Mutation by mutation on a minibinder for a Polarella deaminase-domain protein

The target is the CMP/dCMP-type deaminase domain-containing protein from Polarella glacialis, or possibly one domain of it. The binder is a 94-residue minibinder. All poses and outcomes below are computed from predicted structures; nothing was measured.

Target sequence: MSDDEAVEGVVCWSSWEILHEERLVLLEPGRLFFSRELRGIDSHVSKMFEPVKREPAWENHCVRVAFLHLGRALSKRVGHEGTARCSGVVRMYISHAPCIACAASVAQFVRFFPAVRLVIDFDSSQSAKHRLADAERPVVSERT

Starting design: QFEWRLSEETVEQIIKFNIKKFRKAKDSKYKAMLKSFIYLLIKNAKKNGIDADYLLEELEEDEDEDEEDEDFEELDERDKFIIFDAVDVLFNNQ

The predicted pose of the binder on its target:
Amino acid sequence: MSDDEAVEGVVCWSSWEILHEERLVLLEPGRLFFSRELRGIDSHVSKMFEPVKREPAWENHCVRVAFLHLGRALSKRVGHEGTARCSGVVRMYISHAPCIACAASVAQFVRFFPAVRLVIDFDSSQSAKHRLADAERPVVSERT
Amino acid sequence: QFEWRLSEETVEQIIKFNIKKFRKAKDSKYKAMLKSFIYLLIKNAKKNGIDADYLLEELEEDEDEDEEDEDFEELDERDKFIIFDAVDVLFNNQ
């Protein structure tokens, strides 16, 4: 990899409850997705989640990988044109603060899955990570 | 439809994280995209009542020499759209 790209934060957790025509068609109760190559992706699914840059580190960003898994699974169940009519909830927790690659992937998800509720949180330990080694467990900032 | 869990603390953390990425980036196009992304994050934070202007100084302080002072000159319209779209989704929750 030629630059310090978004390899940091190599994991996200995601769960999926997707309905199509009021019928549950996809259920993933929780799964980790890593920043690694995903093979066997249909070009249609790959084009739903265009990487910011066409290089492995960007193409394999964990948020994009998670959405590629979801898109492939849904396309098999409802076809490529059925995804726009899917509803339900996708939850995601990212191990780092959102970068441009994360946000770009999220923006594309919102565009292609407008009726699916997307709930995202992330590890807000950026300042702790700046001064300390990796946390053994997710460090969540206090909330309001 | 869409929910980020944004607060003043988390917005500042997002900006600081991306400034760190900018400092490490070596590819000039990627650095330009990051600089624009960060600048727009700070601008949109202000529109949402979050004053992160002090982070502009961190961005400018760490900026090395540019042949030009213009942030978007090296970016085509596609790159600009990606950056704007990414910032918009973080703050707008359309």

The site on the target combines several surfaces. A strand, R117 to F122, offers its backbone and the side chains of L118, I120 and F122. Beside it runs a helix with A103, V106, A107 and V110, and with R111 as a charged neighbor. The loop from H96 to C99 sits close by, as do acidic E5 and E8, W58, and the loop from E50 to K53.

In the starting model, the binder's first strand (Q1 to E3) pairs with the target strand, and F2 reaches V106, V110, L118 and I120. Binder helix 1 crosses F122 and the H96 loop, helix 2 covers V52, W58 and I100, and helix 4 lies along the target helix, with D85 facing R111.

The first mutant carries T10->N, near the start of binder helix 1, where T10 packs against target F122. T10->N, when placed in the starting design, favorably shifts predicted binding to the target. N10 still packs against F122. Nearby, binder E3 gains contact with V119, and W4 moves from I120 to F122. These small changes do not clearly explain the gain. N10 is carried forward in the parent.

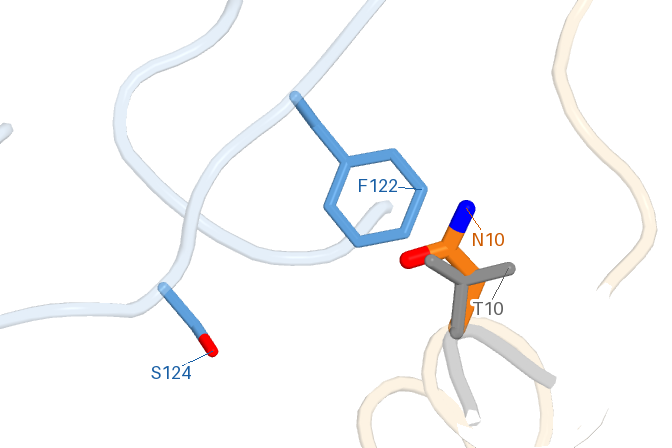
Close-up of T10->N, with the old side chain in gray, the new one in orange, and target residues F122 and S124 in blue. Here and below, any dashes link polar atoms that lie close in one sampled model; the text goes by what most predictions agree on, which may be fewer bonds.

The next mutant pairs Q1->V with V89->K. In the parent, Q1 makes a backbone-to-backbone hydrogen bond with target L118, while V89, on helix 4, packs on V106 and A107. Change: Q1->V with V89->K. Predicted effect on the binder's hold on the target: far looser. The model no longer settles on a placement, so new contacts cannot be read. Lysine's charge probably suits the greasy patch at V106 and A107 poorly, but the pair was not separated. The parent stays.

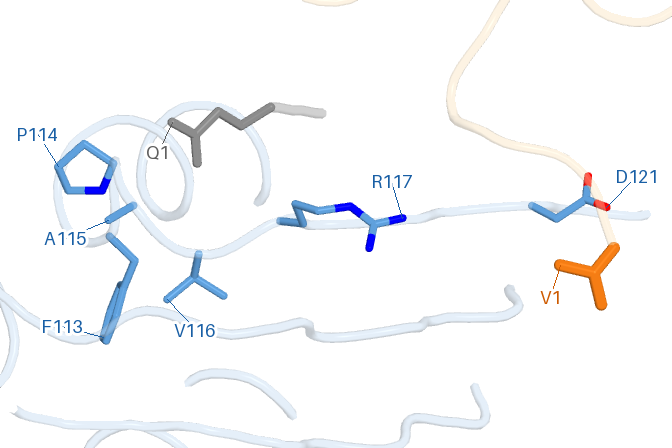
Close-up of Q1->V, laid onto the earlier design's pose, with target residues F113, P114, A115, V116, R117 and D121.

E3->H changes the strand residue that forms a salt bridge with target R117, packs on V119, and bonds through its backbone to L118 and I120. In silico, the E3->H variant's affinity is on par with the parent's. H3 keeps the backbone bonds but loses the salt bridge and the V119 contact. F2 picks up V110, and W4 picks up P98 and V106, which may offset the loss. The parent is unchanged.

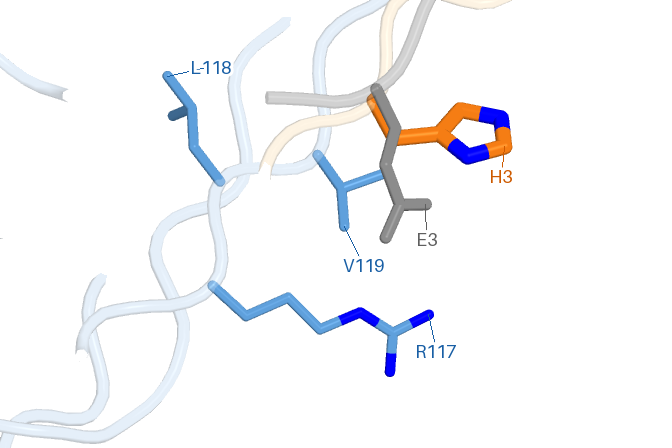
Close-up of E3->H, with target residues R117, L118 and V119.

Another double mutant carries W4->V and D85->Q. W4 packs on target F122 from the loop after strand 1; D85, on helix 4, forms a salt bridge with R111. The pair, when placed in the parent, strongly and unfavorably shifts predicted binding to the target. V4 only grazes I120 and F122, and Q85 only grazes A107, though F2 gains V110. A smaller side chain at 4 and a lost charge at 85 both plausibly hurt, in shares this mutant cannot divide. Neither mutation is kept.

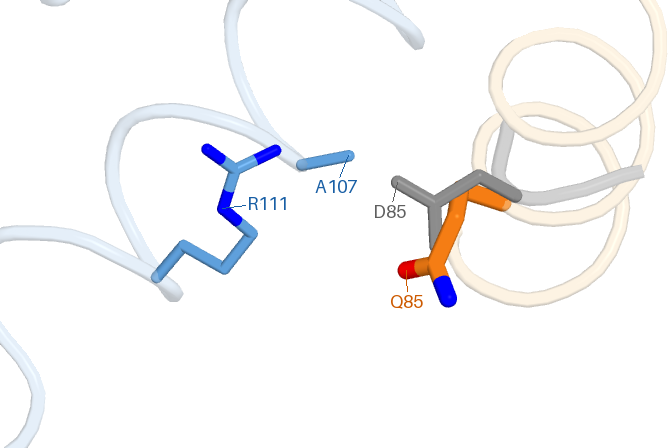
Close-up of D85->Q, with target residues A107 and R111.

F2->Y and M33->Q come together next. F2 packs on target V106, L118 and I120; M33, on helix 2, packs on V52. Change: F2->Y with M33->Q. Predicted effect on the binder's hold on the target: far looser. No reliable placement emerges for the mutant. Both mutations add polarity where the parent has greasy contacts, a likely cost, but neither can be blamed alone. The parent stays.

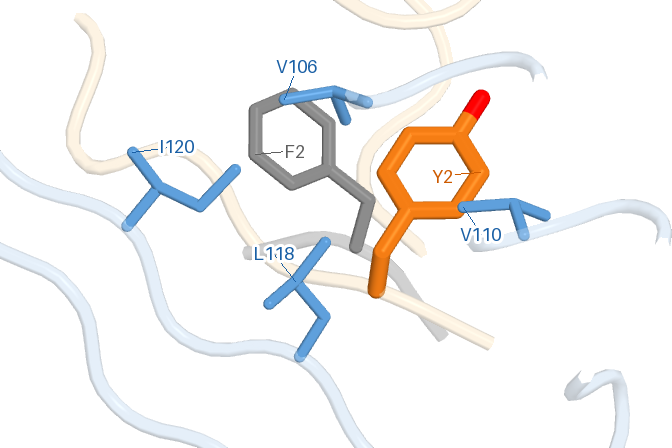
Close-up of F2->Y, with target residues V106, V110, L118 and I120.

I14->F is a single mutation in the middle of helix 1, where I14 packs between target P98 and F122. In silico, the I14->F variant's affinity declines sharply relative to the parent's. The predicted pose becomes unreliable, leaving no contacts to compare. The likely reason is size: phenylalanine is bulkier than isoleucine, and this spot may lack the room. I14 remains.

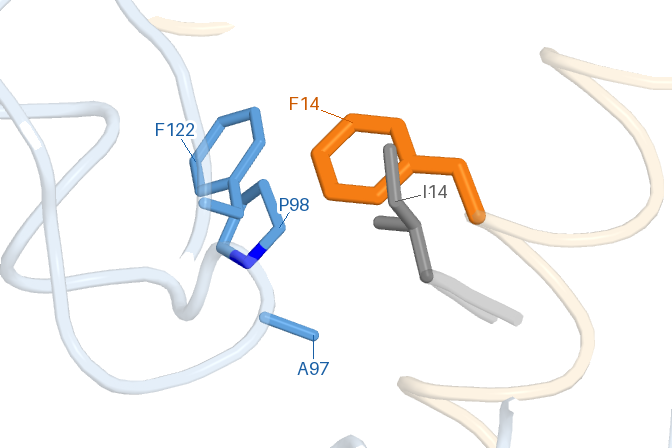
Close-up of I14->F, with target residues A97, P98 and F122.

The following mutant combines E3->K with I14->V. E3 has its salt bridge to target R117, its V119 contact and its backbone bonds to L118 and I120; I14 packs on P98 and F122. The pair, when placed in the parent, leaves predicted binding to the target about where it was. K3 merely brushes L118 and I120, while V14 keeps both of its predecessor's contacts. W4 adds I94, P98 and V106. Valine is smaller but still greasy, which probably lets it serve here. The parent is retained.

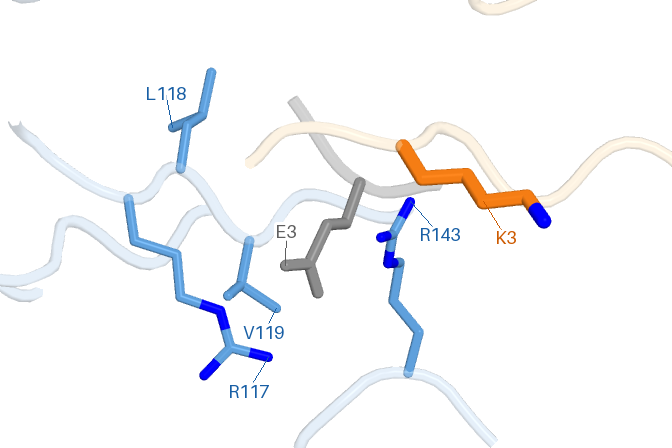
Close-up of E3->K, with target residues R117, L118, V119 and R143.

E3->S and R5->E remove one charge and reverse another. E3 has the contacts just described, and R5 forms a salt bridge with target D121. Change: E3->S with R5->E. Predicted effect on the binder's hold on the target: neither tighter nor looser. S3 lightly touches V119 and I120, and E5 holds no lasting contact. The two salt bridges may contribute little to the predicted affinity, though paired changes can mask each other. The parent stands.

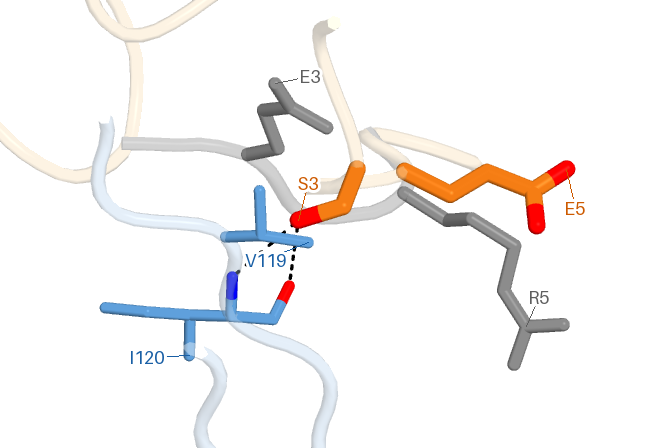
Close-up of E3->S and R5->E, with the old binder laid onto the new pose and target residues V119 and I120.

R5->S is joined by N18->K. R5 again has its salt bridge to target D121, and N18, on helix 1, hydrogen-bonds through its side chain to the backbone of P98. In silico, the double variant's affinity declines steeply relative to the parent's. The model gives no dependable pose. Lysine is longer than asparagine and charged, so it may not fit where N18 meets the loop; the data do not isolate it from R5->S. Both original residues remain.

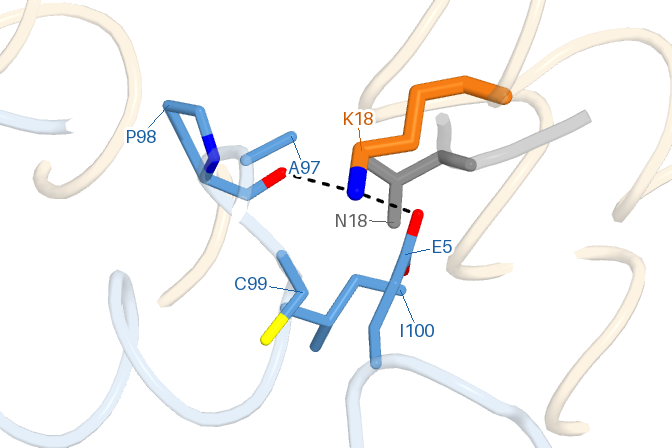
Close-up of N18->K, with target residues E5, A97, P98, C99 and I100.

F2->D places an acid where F2 packs on target V106, L118 and I120. F2->D, when placed in the parent, unfavorably shifts predicted binding to the target. D2 only skims R117. W4 gains I120, but Q1 loses its backbone bond to L118 and E3 loses V119. A small, charged side chain is probably a poor replacement for a greasy ring here. F2 is kept.

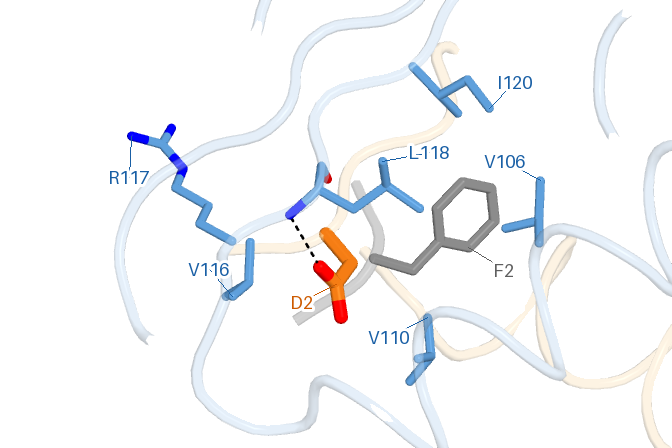
Close-up of F2->D, with target residues V106, V110, V116, R117, L118 and I120.

M33->Y and I82->V meet at the same target residue: both M33, on helix 2, and I82, on helix 4, pack on V52. Change: M33->Y with I82->V. Predicted effect on the binder's hold on the target: looser. V82 keeps V52, but Y33 turns to K53, packing on it and hydrogen-bonding to it. F37 also gains A103. Trading a greasy contact for a more polar one may be a net loss, though the pair remains unseparated. The parent stays.

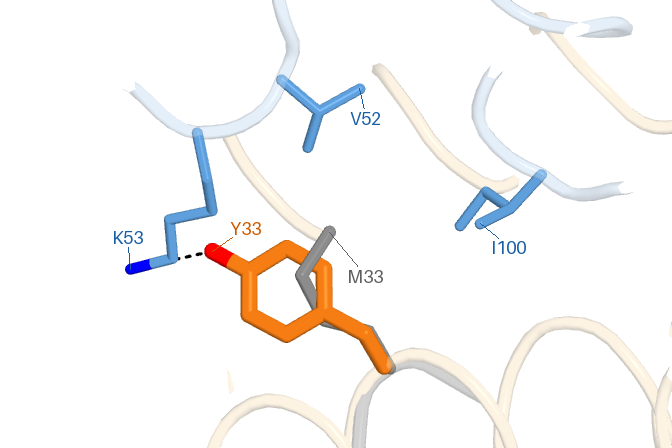
Close-up of M33->Y, with target residues V52, K53 and I100.

F2->H returns to the strand position that packs on target V106, L118 and I120. In silico, the F2->H variant's affinity is on par with the parent's. H2 packs on V110 instead, and W4 spreads over P98, V106 and I120, while E3 loses V119. Histidine keeps an aromatic ring, which may be why it is tolerated. The mutation is not adopted.

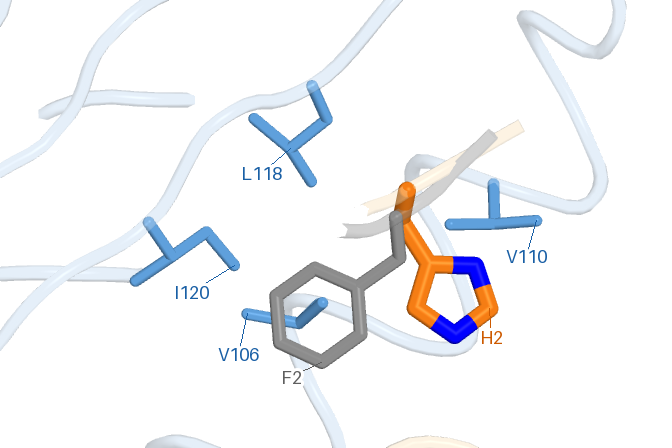
Close-up of F2->H, with target residues V106, V110, L118 and I120.

R5->I removes the charge that pairs with target D121. R5->I, when placed in the parent, leaves predicted binding to the target about where it was. I5 makes only slight contact with I120. The lost salt bridge seems to carry little weight in the prediction, perhaps because the greasy side chain partly compensates. R5 remains in the parent.

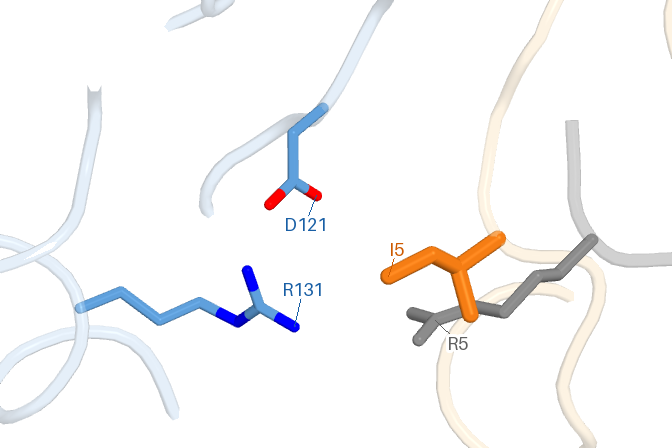
Close-up of R5->I, with target residues D121 and R131.

D85->N tests the helix 4 acid by itself; D85 forms a salt bridge with target R111. Change: D85->N. Predicted effect on the binder's hold on the target: looser. N85 barely reaches A107, and the salt bridge is gone. Asparagine is close to aspartate in size but uncharged, so the missing charge is the likely cause. D85 stays.

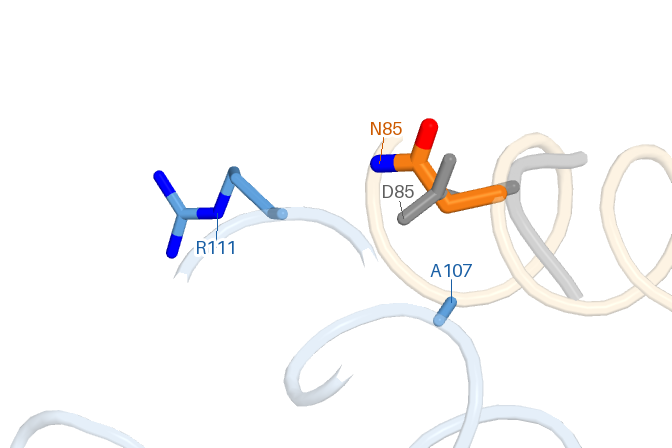
Close-up of D85->N, with target residues A107 and R111.

R78->G lies on helix 4, where R78 has no lasting target contact in the parent. In silico, the R78->G variant's affinity declines relative to the parent's. G78 touches nothing steadily either, and W4 even gains P98 and I120, so the contacts do not explain the drop. Glycine tends to loosen helices, which is one possible reason. R78 is retained.

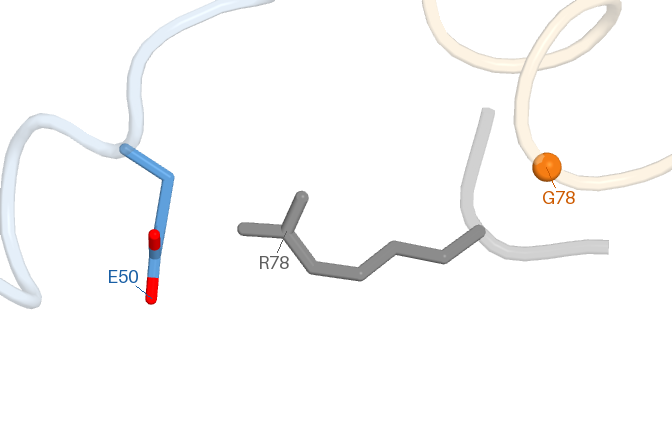
Close-up of R78->G, with target residue E50.

Q13->K and F17->R both fall on helix 1. Q13 hydrogen-bonds to target S124, and F17 packs on H96 and A97. The pair, when placed in the parent, strongly and favorably shifts predicted binding to the target. K13 packs on F122 and D123 and hydrogen-bonds to the backbone of D123. R17 keeps H96 and A97, bonds to the backbone of A97, and forms salt bridges with E5 and E8. N18 also gains C99 and a bond to the backbone of I100, and K21 gains a salt bridge with E5. Positive charge facing acidic residues is the likely benefit, shared between the two mutations. Both are carried forward.

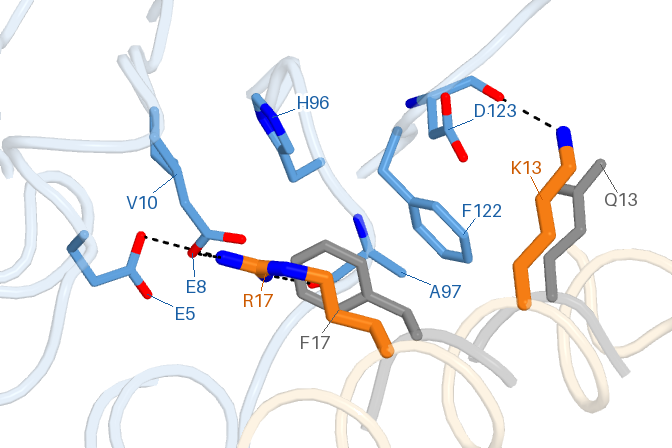
Close-up of F17->R and Q13->K, with target residues E5, E8, V10, H96, A97, F122 and D123.

This last mutant is the best design overall, combining T10->N, Q13->K and F17->R. Its predicted affinity is far better than the starting design's, and its modelled interface is confident, which is still not evidence of real binding.

Final design: QFEWRLSEENVEKIIKRNIKKFRKAKDSKYKAMLKSFIYLLIKNAKKNGIDADYLLEELEEDEDEDEEDEDFEELDERDKFIIFDAVDVLFNNQ

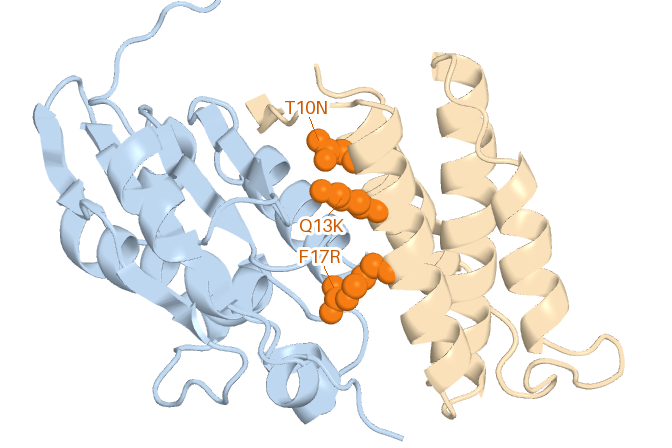
The whole final complex, with the target in pale blue, the binder in pale orange, and the side chains that differ from the start as orange spheres.

For this target, the predictions favor a positively charged helix 1 facing its acidic patch. In the final model R17 meets E5 and E8, K20 meets E8, K21 meets E5, and K24 meets D4, while K13 sits by D123. On the same helix, position 14 wants a compact greasy side chain: isoleucine works, valine is tolerated alongside E3->K, and phenylalanine fares badly. N18 is best left alone, since lysine there is suspect, though it was tried only with R5->S.

On strand 1, position 2 favors an aromatic ring over an acid. Phenylalanine and histidine score alike, while tyrosine remains unresolved because it came with M33->Q. Positions 3 and 5 look forgiving: E3->H and R5->I each hold level alone, so their salt bridges seem dispensable. W4 packs usefully in the models, but its replacement was never isolated.

On helix 4, D85 should keep its negative charge for R111, as the single change to asparagine indicates. V89 faces a greasy patch where lysine is a doubtful choice, and glycine at R78 is best avoided. On helix 2, M33 suits V52; glutamine and tyrosine both appear in weaker mutants, each with a partner that may share the blame.